# Mutating a nanobody against virulence-associated protein a

The target, virulence-associated protein a from Hyphomicrobiales: MKNYIAIHPGEILREEYLKEYALSAYALAKALNVPRTRIERIVAENSRITPDTALRLASFFDTTAEFWLNMQAAYDVSVLQAEKADEFSKISKFECRV

The starting nanobody (both chains are numbered sequentially): QVKLQESGGGLVQPGGSLRLSCASSVPVSRLIVVGWYRQAPGKQRELVAGIRRSGETNYADSVKGRFTISRDDAKNTVFLQMNSLTTEDTAVYYCNAFLFEGGRLLNYWGQGTQVTVSS

Predicted structure:
Amino acid sequence: MKNYIAIHPGEILREEYLKEYALSAYALAKALNVPRTRIERIVAENSRITPDTALRLASFFDTTAEFWLNMQAAYDVSVLQAEKADEFSKISKFECRV
Amino acid sequence: QVKLQESGGGLVQPGGSLRLSCASSVPVSRLIVVGWYRQAPGKQRELVAGIRRSGETNYADSVKGRFTISRDDAKNTVFLQMNSLTTEDTAVYYCNAFLFEGGRLLNYWGQGTQVTVSS
């Protein structure tokens, strides 16, 4: 981890929703009508939150889908910047002539 | 409004040790993750170590094996134990924390504490 801490949306789902409401990943998967493994992988931080999952979470927890998707995008950017910093630093800035 | 206050910085000889403290105005057990960052003159701020609410820790490669982050819920404080210090560790060290509250992910920084490693 080179520049900053990354927060996977699965950490928020697990620590701030499931633990807070005393819900298992199994109970959530049942409530969302999705396979148990989908939720298990997300809360283990081994899978992304897709738009489909974000919409289901938004309906169940009364959030927006964008809440989950924006956290996922921020996490993905953080990971890629940490993993590929050298690659991205080689891209020259566009020079707009004044 | 979370307030973070670093302490424990100072002057130390190469090979020496320091322990930094980050005191929090809210229970540290509620913070999603606490990180120690450092910034040397003329350099970008870099992550040194982090500790998650779960207890999971992570370290920059440059400090792995020499630095240890820990959390003491009773003292409401996060510590950074720094051993085997070198001049390359000279920097201002900052505490940073994320709190999830009211459906929002909030980020807070401390003011920093100077660490100087000099022979």

All structures and mutational effects described here are inferred from computer predictions, and none has been measured.

## R52Y and F100L

Binder Arg52, in CDR2, forms a salt bridge with target Glu11 and a hydrogen bond to the Ala6 backbone. Phe100, in CDR3, rests against target Ile12, Glu16, Tyr17 and Phe67. Replacing them with tyrosine and leucine makes the modelled interface deteriorate sharply.

Tyr52 keeps the hydrogen bond but lacks the charge for a salt bridge, while Leu100 reaches only Glu16 and Phe67. Either change could be responsible. The starting design remains the incumbent, the best so far.

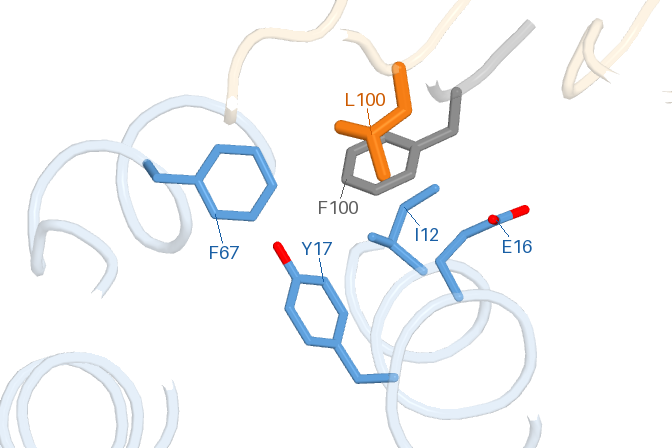
F100L beside target Ile12, Glu16, Tyr17 and Phe67, with the old side chain gray, the new one orange and target residues blue. Only one of the repeated predictions is pictured each time, with dashes for its possible hydrogen bonds; a bond that most other predictions lack is treated as absent in the text.

## G35D

Gly35, in CDR1, only grazes target Ile5. An aspartate here is predicted to bind worse.

Asp35 finds no steady partner, the pose shifts, and binder Ile32 and Val33 lose packing contacts. There may be little room for a side chain beside Ile5, particularly a charged one.

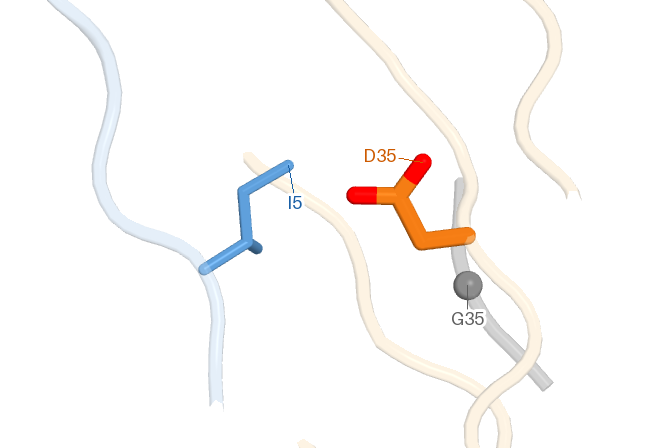
G35D beside target Ile5.

## R52V and L105F

Valine replaces Arg52, the partner of target Glu11 and Ala6, and phenylalanine replaces CDR3 Leu105, which lies against target Ile7. The predicted loss is large.

No reliable pose emerges. Valine cannot reproduce arginine's polar bonds, but the added bulk at 105 could also contribute.

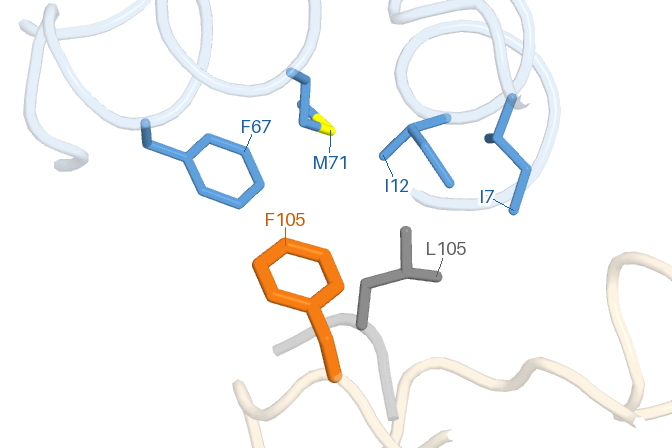
L105F, overlaid on the earlier pose, with target Ile7, Ile12, Phe67 and Met71.

## G35M and R53H

Gly35, at the edge of target Ile5, becomes methionine, and CDR2 Arg53, which pairs with target Glu16, becomes histidine. Together they are expected to hurt considerably.

Met35 does pack against Ile5, but His53, shorter and mostly neutral, loses the salt bridge and merely brushes target Glu15 and Lys19. The lost charge pair is a plausible cause, as is crowding at 35.

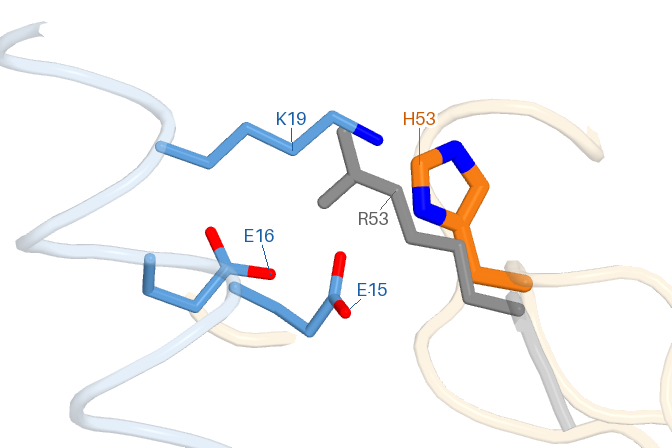
R53H with target Glu15, Glu16 and Lys19.

## G103L

Gly103, in CDR3, makes only glancing contact with target Phe67. With leucine in its place, the modelled interface improves.

Leu103 packs against the aromatic ring, and binder Ile32 gains contact with target Ile7. Leucine probably covers a hydrophobic surface that glycine leaves exposed. This variant becomes the incumbent.

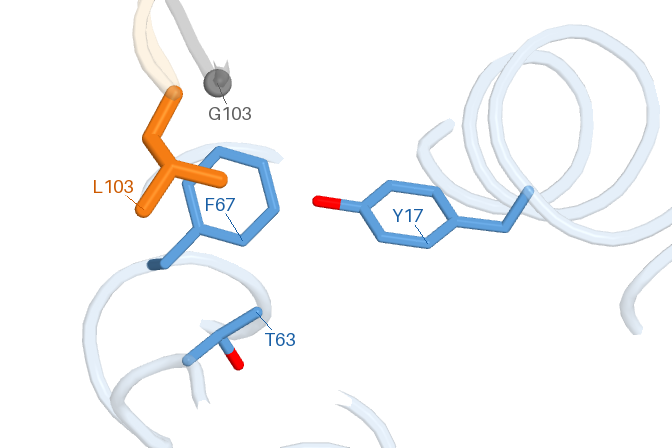
G103L with target Tyr17, Thr63 and Phe67.

## R52H and N58T

Histidine replaces Arg52, which bonds to target Glu11 and Ala6, while threonine replaces CDR2 Asn58, which skims target Met1. The variant is predicted to bind worse.

His52 hydrogen-bonds to Glu11 but loses Ala6, and Thr58 meets target Lys2. Binder Arg53 picks up a salt bridge to Glu11, yet Ile32 loses target Ile12 and Glu16, and Leu103 trades Phe67 for Tyr17. The new polar contacts apparently do not compensate for this rearrangement.

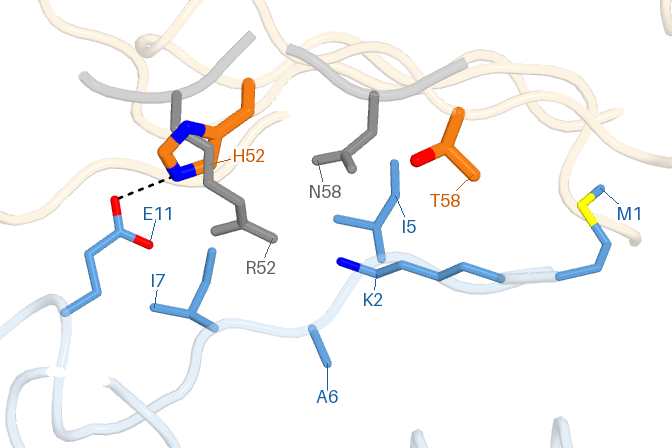
R52H and N58T with target Met1, Lys2, Ile5, Ala6, Ile7 and Glu11.

## N58E

Asn58, with its faint contact to target Met1, now changes alone, to glutamate. The modelled interface is essentially unchanged.

Glu58 only brushes target Lys2 and Ile5, suggesting a peripheral position. Framework Tyr37 gains a hydrogen bond to the Ile5 backbone without evident benefit, and the incumbent stays.

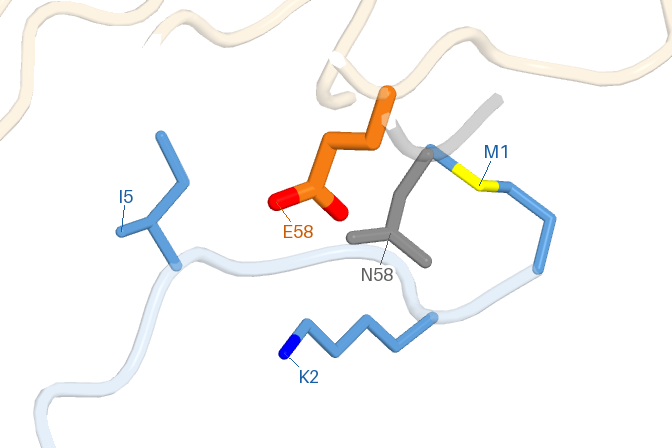
N58E with target Met1, Lys2 and Ile5.

## S54D and L103Y

CDR2 Ser54, lightly touching target Glu15, becomes aspartate, and Leu103, seated on target Phe67, becomes tyrosine. The result is a predicted loss.

Asp54 has no stable contact and may be repelled by the nearby glutamates. Tyr103 leaves Phe67 for target Tyr17, while binder Ile32 and Val33 lose packing. Charge and shape are both possible causes.

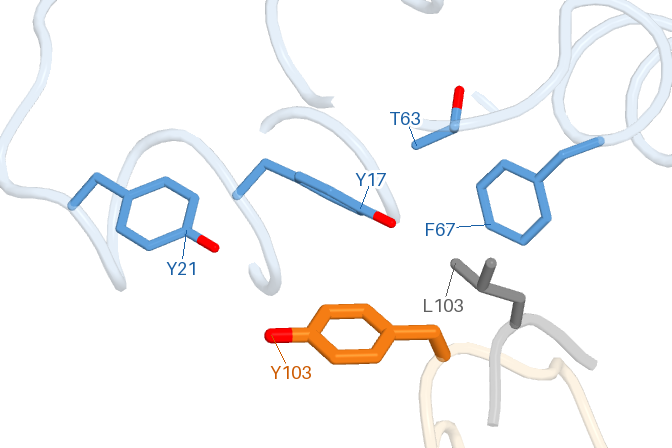
L103Y with target Tyr17, Tyr21, Thr63 and Phe67.

## V33I and L103F

Two hydrophobic side chains grow: CDR1 Val33, against target Ile5 and Ile7, becomes isoleucine, and Leu103, against Phe67, becomes phenylalanine. The modelled interface deteriorates greatly.

Ile33 keeps both partners, Phe103 touches target Thr63 and Phe67, and binder Ile32 loses Ile7. These modest differences do not explain so large an effect.

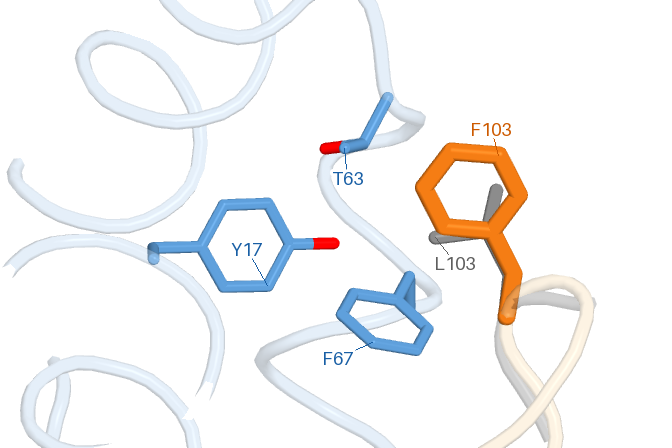
L103F with target Tyr17, Thr63 and Phe67.

## R52I

Arg52, bonded to target Glu11 and Ala6, is replaced by isoleucine with no accompanying mutation. This variant is predicted to bind far worse.

It has no dependable pose, so losing this arginine is enough to unsettle the modelled complex. Its length and positively charged tip probably let it hold a helix side chain and a loop backbone at once.

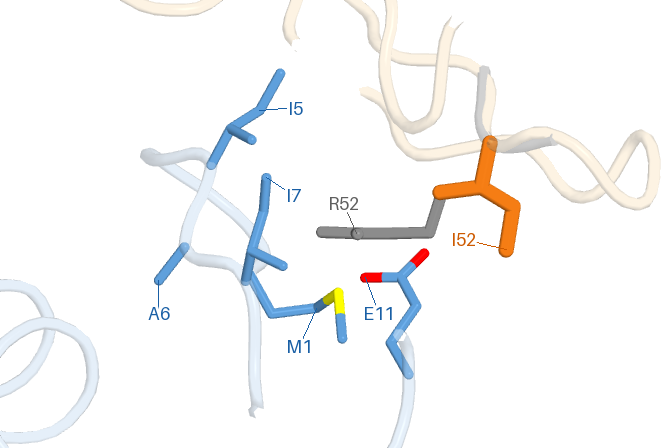
R52I, overlaid on the earlier pose, with target Met1, Ile5, Ala6, Ile7 and Glu11.

## R52S and S54A

Serine takes over from Arg52 beside target Glu11 and Ala6, and alanine replaces Ser54 at the fringe of target Glu15. The pair is expected to hurt severely.

Again the binder cannot be placed with confidence. Serine is polar but short and uncharged, so the missing arginine is the likelier cause, although S54A is not tested alone.

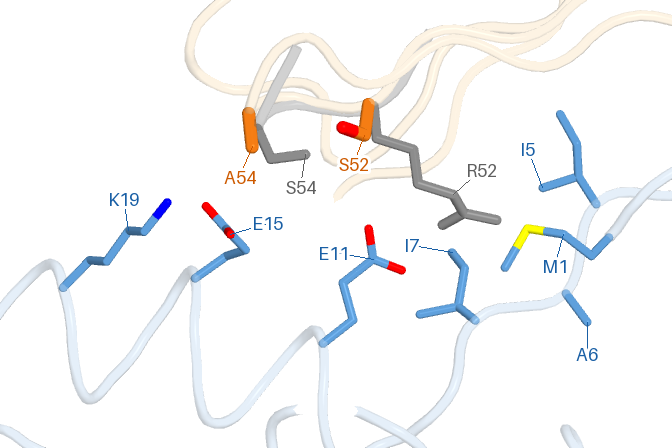
R52S and S54A, overlaid on the earlier pose, with target Met1, Ile5, Ala6, Ile7, Glu11, Glu15 and Lys19.

## R52Y and L103W

Aromatic residues replace both Arg52, the partner of target Glu11 and Ala6, and Leu103, the partner of Phe67. A large predicted loss follows.

Tyr52 retains only the Ala6 hydrogen bond. Trp103 moves to target Tyr17, and binder Ile32 loses Ile12. The backbone bond seems insufficient without the salt bridge, though tryptophan's bulk may share the blame.

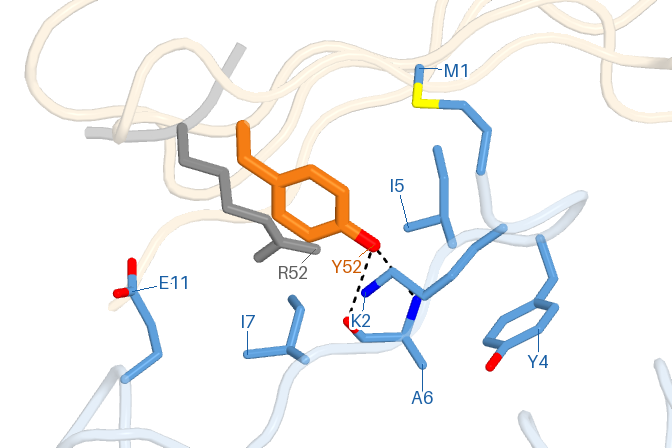
R52Y with target Met1, Lys2, Tyr4, Ile5, Ala6, Ile7 and Glu11.

## R53N and L103K

Arg53, which in the incumbent bridges to target Glu16 and Glu20, becomes asparagine, while Leu103, on Phe67, becomes lysine. The modelled interface deteriorates.

Asn53 holds no lasting contact, and Lys103 exchanges hydrophobic packing for a hydrogen bond to the backbone of target Asp62. Binder Ile32 also loses Ile12 and Glu16. One new bond probably cannot offset these losses.

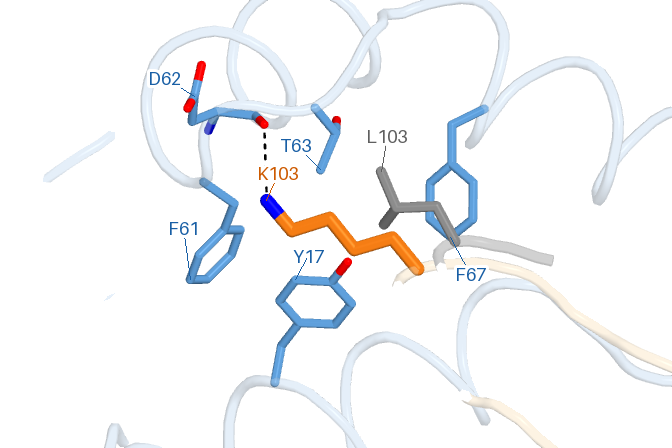
L103K with target Tyr17, Phe61, Asp62, Thr63 and Phe67.

## E56R and F100L

CDR2 Glu56, which has no steady target partner, becomes arginine. Phe100, against target Ile12, Glu16, Tyr17 and Phe67, becomes leucine. The variant is predicted to bind better and becomes the incumbent.

Arg56 forms a salt bridge with target Glu45, despite the like charge of target Arg14 nearby. Leu100 keeps Glu16 and Phe67. Framework Tyr37 and Leu47 gain hydrogen bonds to the target backbone at Ile5 and Asn3. The charge reversal is a plausible source of the gain, but it is not isolated. Since leucine is tolerated at 100 here, the first variant's loss more likely comes from R52Y.

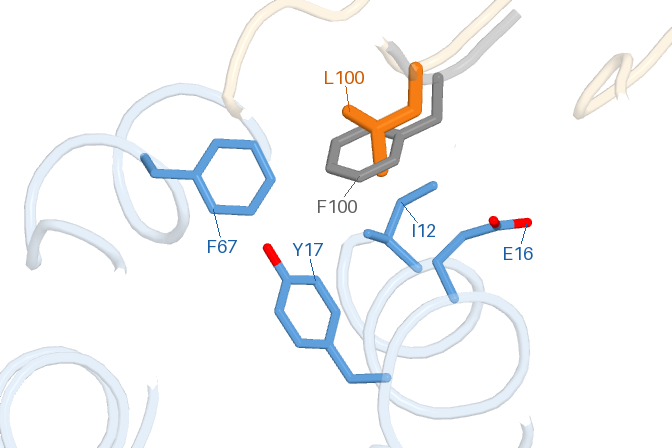
F100L with target Ile12, Glu16, Tyr17 and Phe67.

## G35K and L100D

Lysine replaces Gly35, next to target Ile5, and aspartate replaces Leu100, which contacts target Glu16 and Phe67. The modelled interface deteriorates steeply.

The binder adopts a different pose, with Lys35 pairing with target Glu11 and Asp100 keeping only Phe67. A long side chain at 35 may not fit the earlier arrangement, and aspartate is a poor neighbor for Glu16.

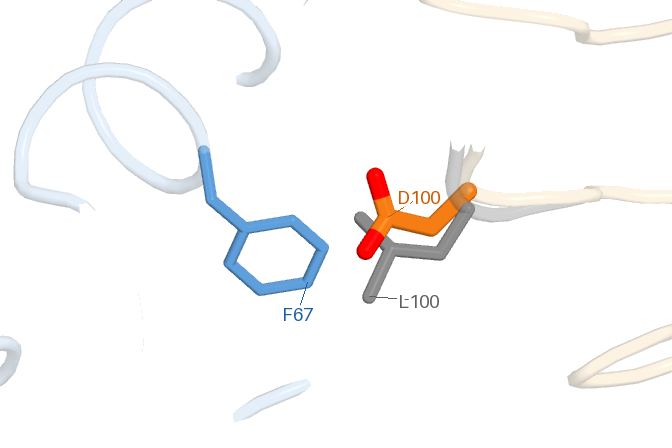
L100D beside target Phe67, with the previous binder overlaid on the new pose.

## I32V and R53K

CDR1 Ile32, against target Ile12 and Glu16, shrinks to valine. Arg53, which packs and pairs with Glu16, becomes lysine. The combination is expected to help, and becomes the incumbent.

Val32 sits against target Ile7 and Ile12, and Lys53 preserves the Glu16 salt bridge. Each mutation retains its chemical character, and valine may fit the two isoleucines more neatly, but their contributions cannot be separated.

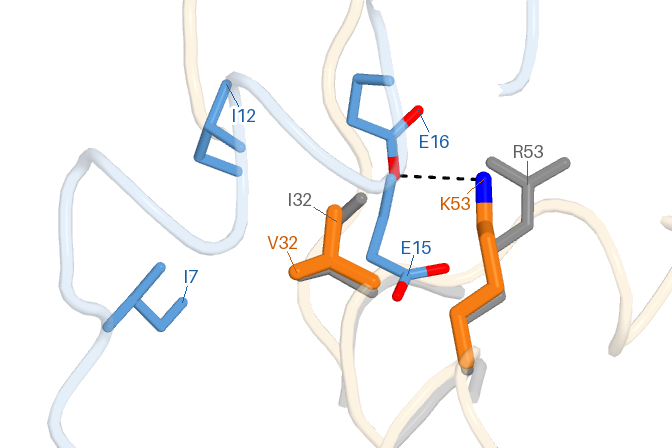
I32V and R53K with target Ile7, Ile12, Glu15 and Glu16.

## L100N

Leu100, lying against target Glu16 and Phe67, becomes asparagine. This brings a predicted loss.

Asn100 keeps only Glu16, and binder Leu103 loses target Thr63 and Phe67, although Leu105 gains Met71. A hydrophobic residue at 100 probably helps hold this part of CDR3 against Phe67.

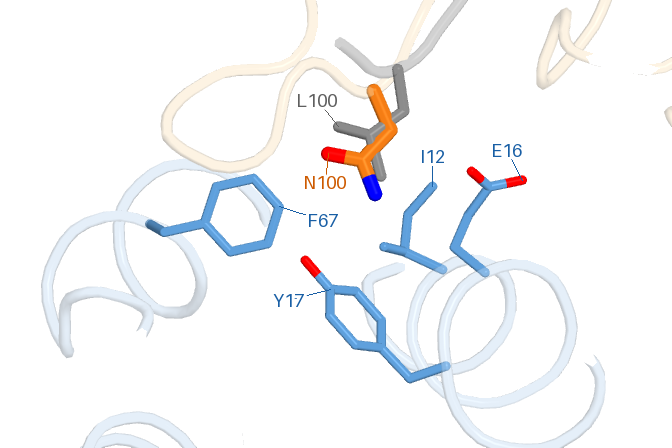
L100N with target Ile12, Glu16, Tyr17 and Phe67.

## L103F

Leu103, which in the incumbent contacts target Thr63 and Phe67, changes to phenylalanine on its own. The variant is predicted to bind worse.

Phe103 retains Phe67 but loses Thr63. Because it touched both when combined with V33I and that variant also fared poorly, the lost contact may not be the whole explanation. Leucine's branched shape seems to suit this site better than a rigid ring.

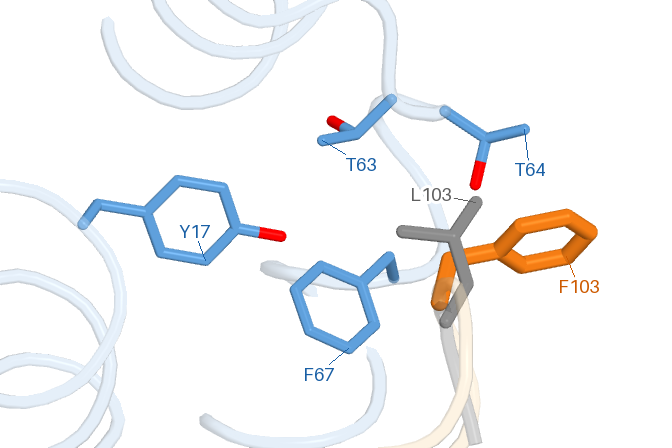
L103F with target Tyr17, Thr63, Thr64 and Phe67.

## K53E and L105I

Lys53, paired with target Glu16, becomes glutamate, and Leu105, against target Ile7, becomes isoleucine. The predicted loss is severe.

No credible pose is found. Turning an attraction to Glu16 into a repulsion is the likelier cause, though altered branching at 105 may contribute.

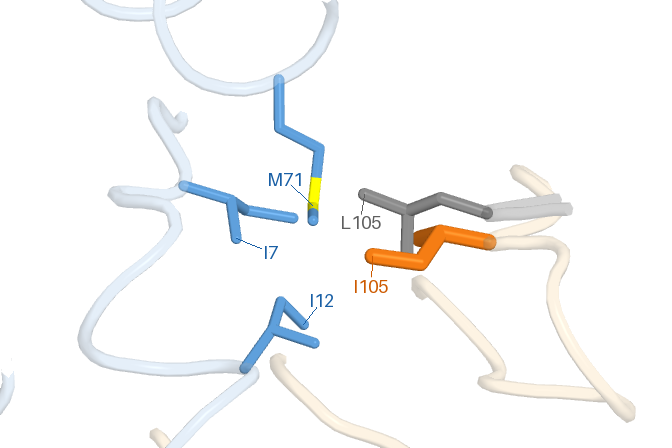
L105I, overlaid on the earlier pose, with target Ile7, Ile12 and Met71.

## The resulting design

The best design carries I32V, R53K, E56R, F100L and G103L. It has a confidently modelled interface and is predicted to bind far better than the start.

Its sequence: QVKLQESGGGLVQPGGSLRLSCASSVPVSRLVVVGWYRQAPGKQRELVAGIRKSGRTNYADSVKGRFTISRDDAKNTVFLQMNSLTTEDTAVYYCNAFLLEGLRLLNYWGQGTQVTVSS

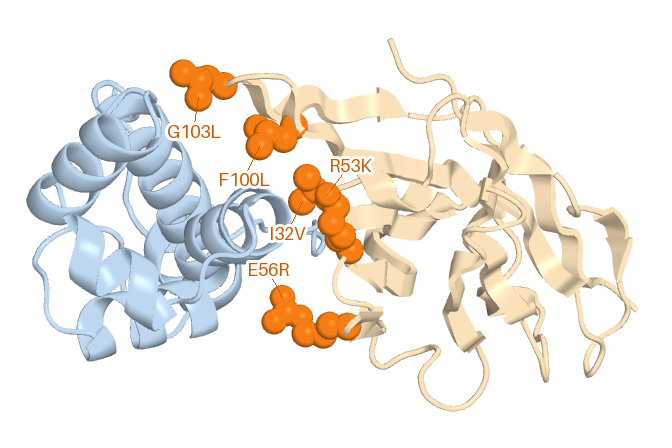
The final complex, with the target pale blue, the binder pale orange and side chains that differ from the start as orange spheres.

## What this target wants

The predictions favor positive charges facing the target's glutamates. Binder Arg52, which links Glu11 and the Ala6 backbone, has the strongest support: every variant replacing it brings a predicted loss. Lysine or arginine at 53 serves Glu16, and Arg56 reaches Glu45.

They also favor moderately sized hydrophobic side chains. Binder Leu100 and Leu103 cover target Phe67, while Val32, Val33, Phe98 and Leu105 gather around Ile7. Framework Tyr37, Glu46, Leu47 and Trp109 hold the target's N-terminal loop, with Tyr37 and Leu47 bonding to its backbone.

The modelled results argue against removing the positive charge at 52 or 53, putting a polar residue at 100 or an aromatic ring at 103, and enlarging Gly35. Several of these lessons rest partly on paired mutations, so they are firmest where a single substitution supports them.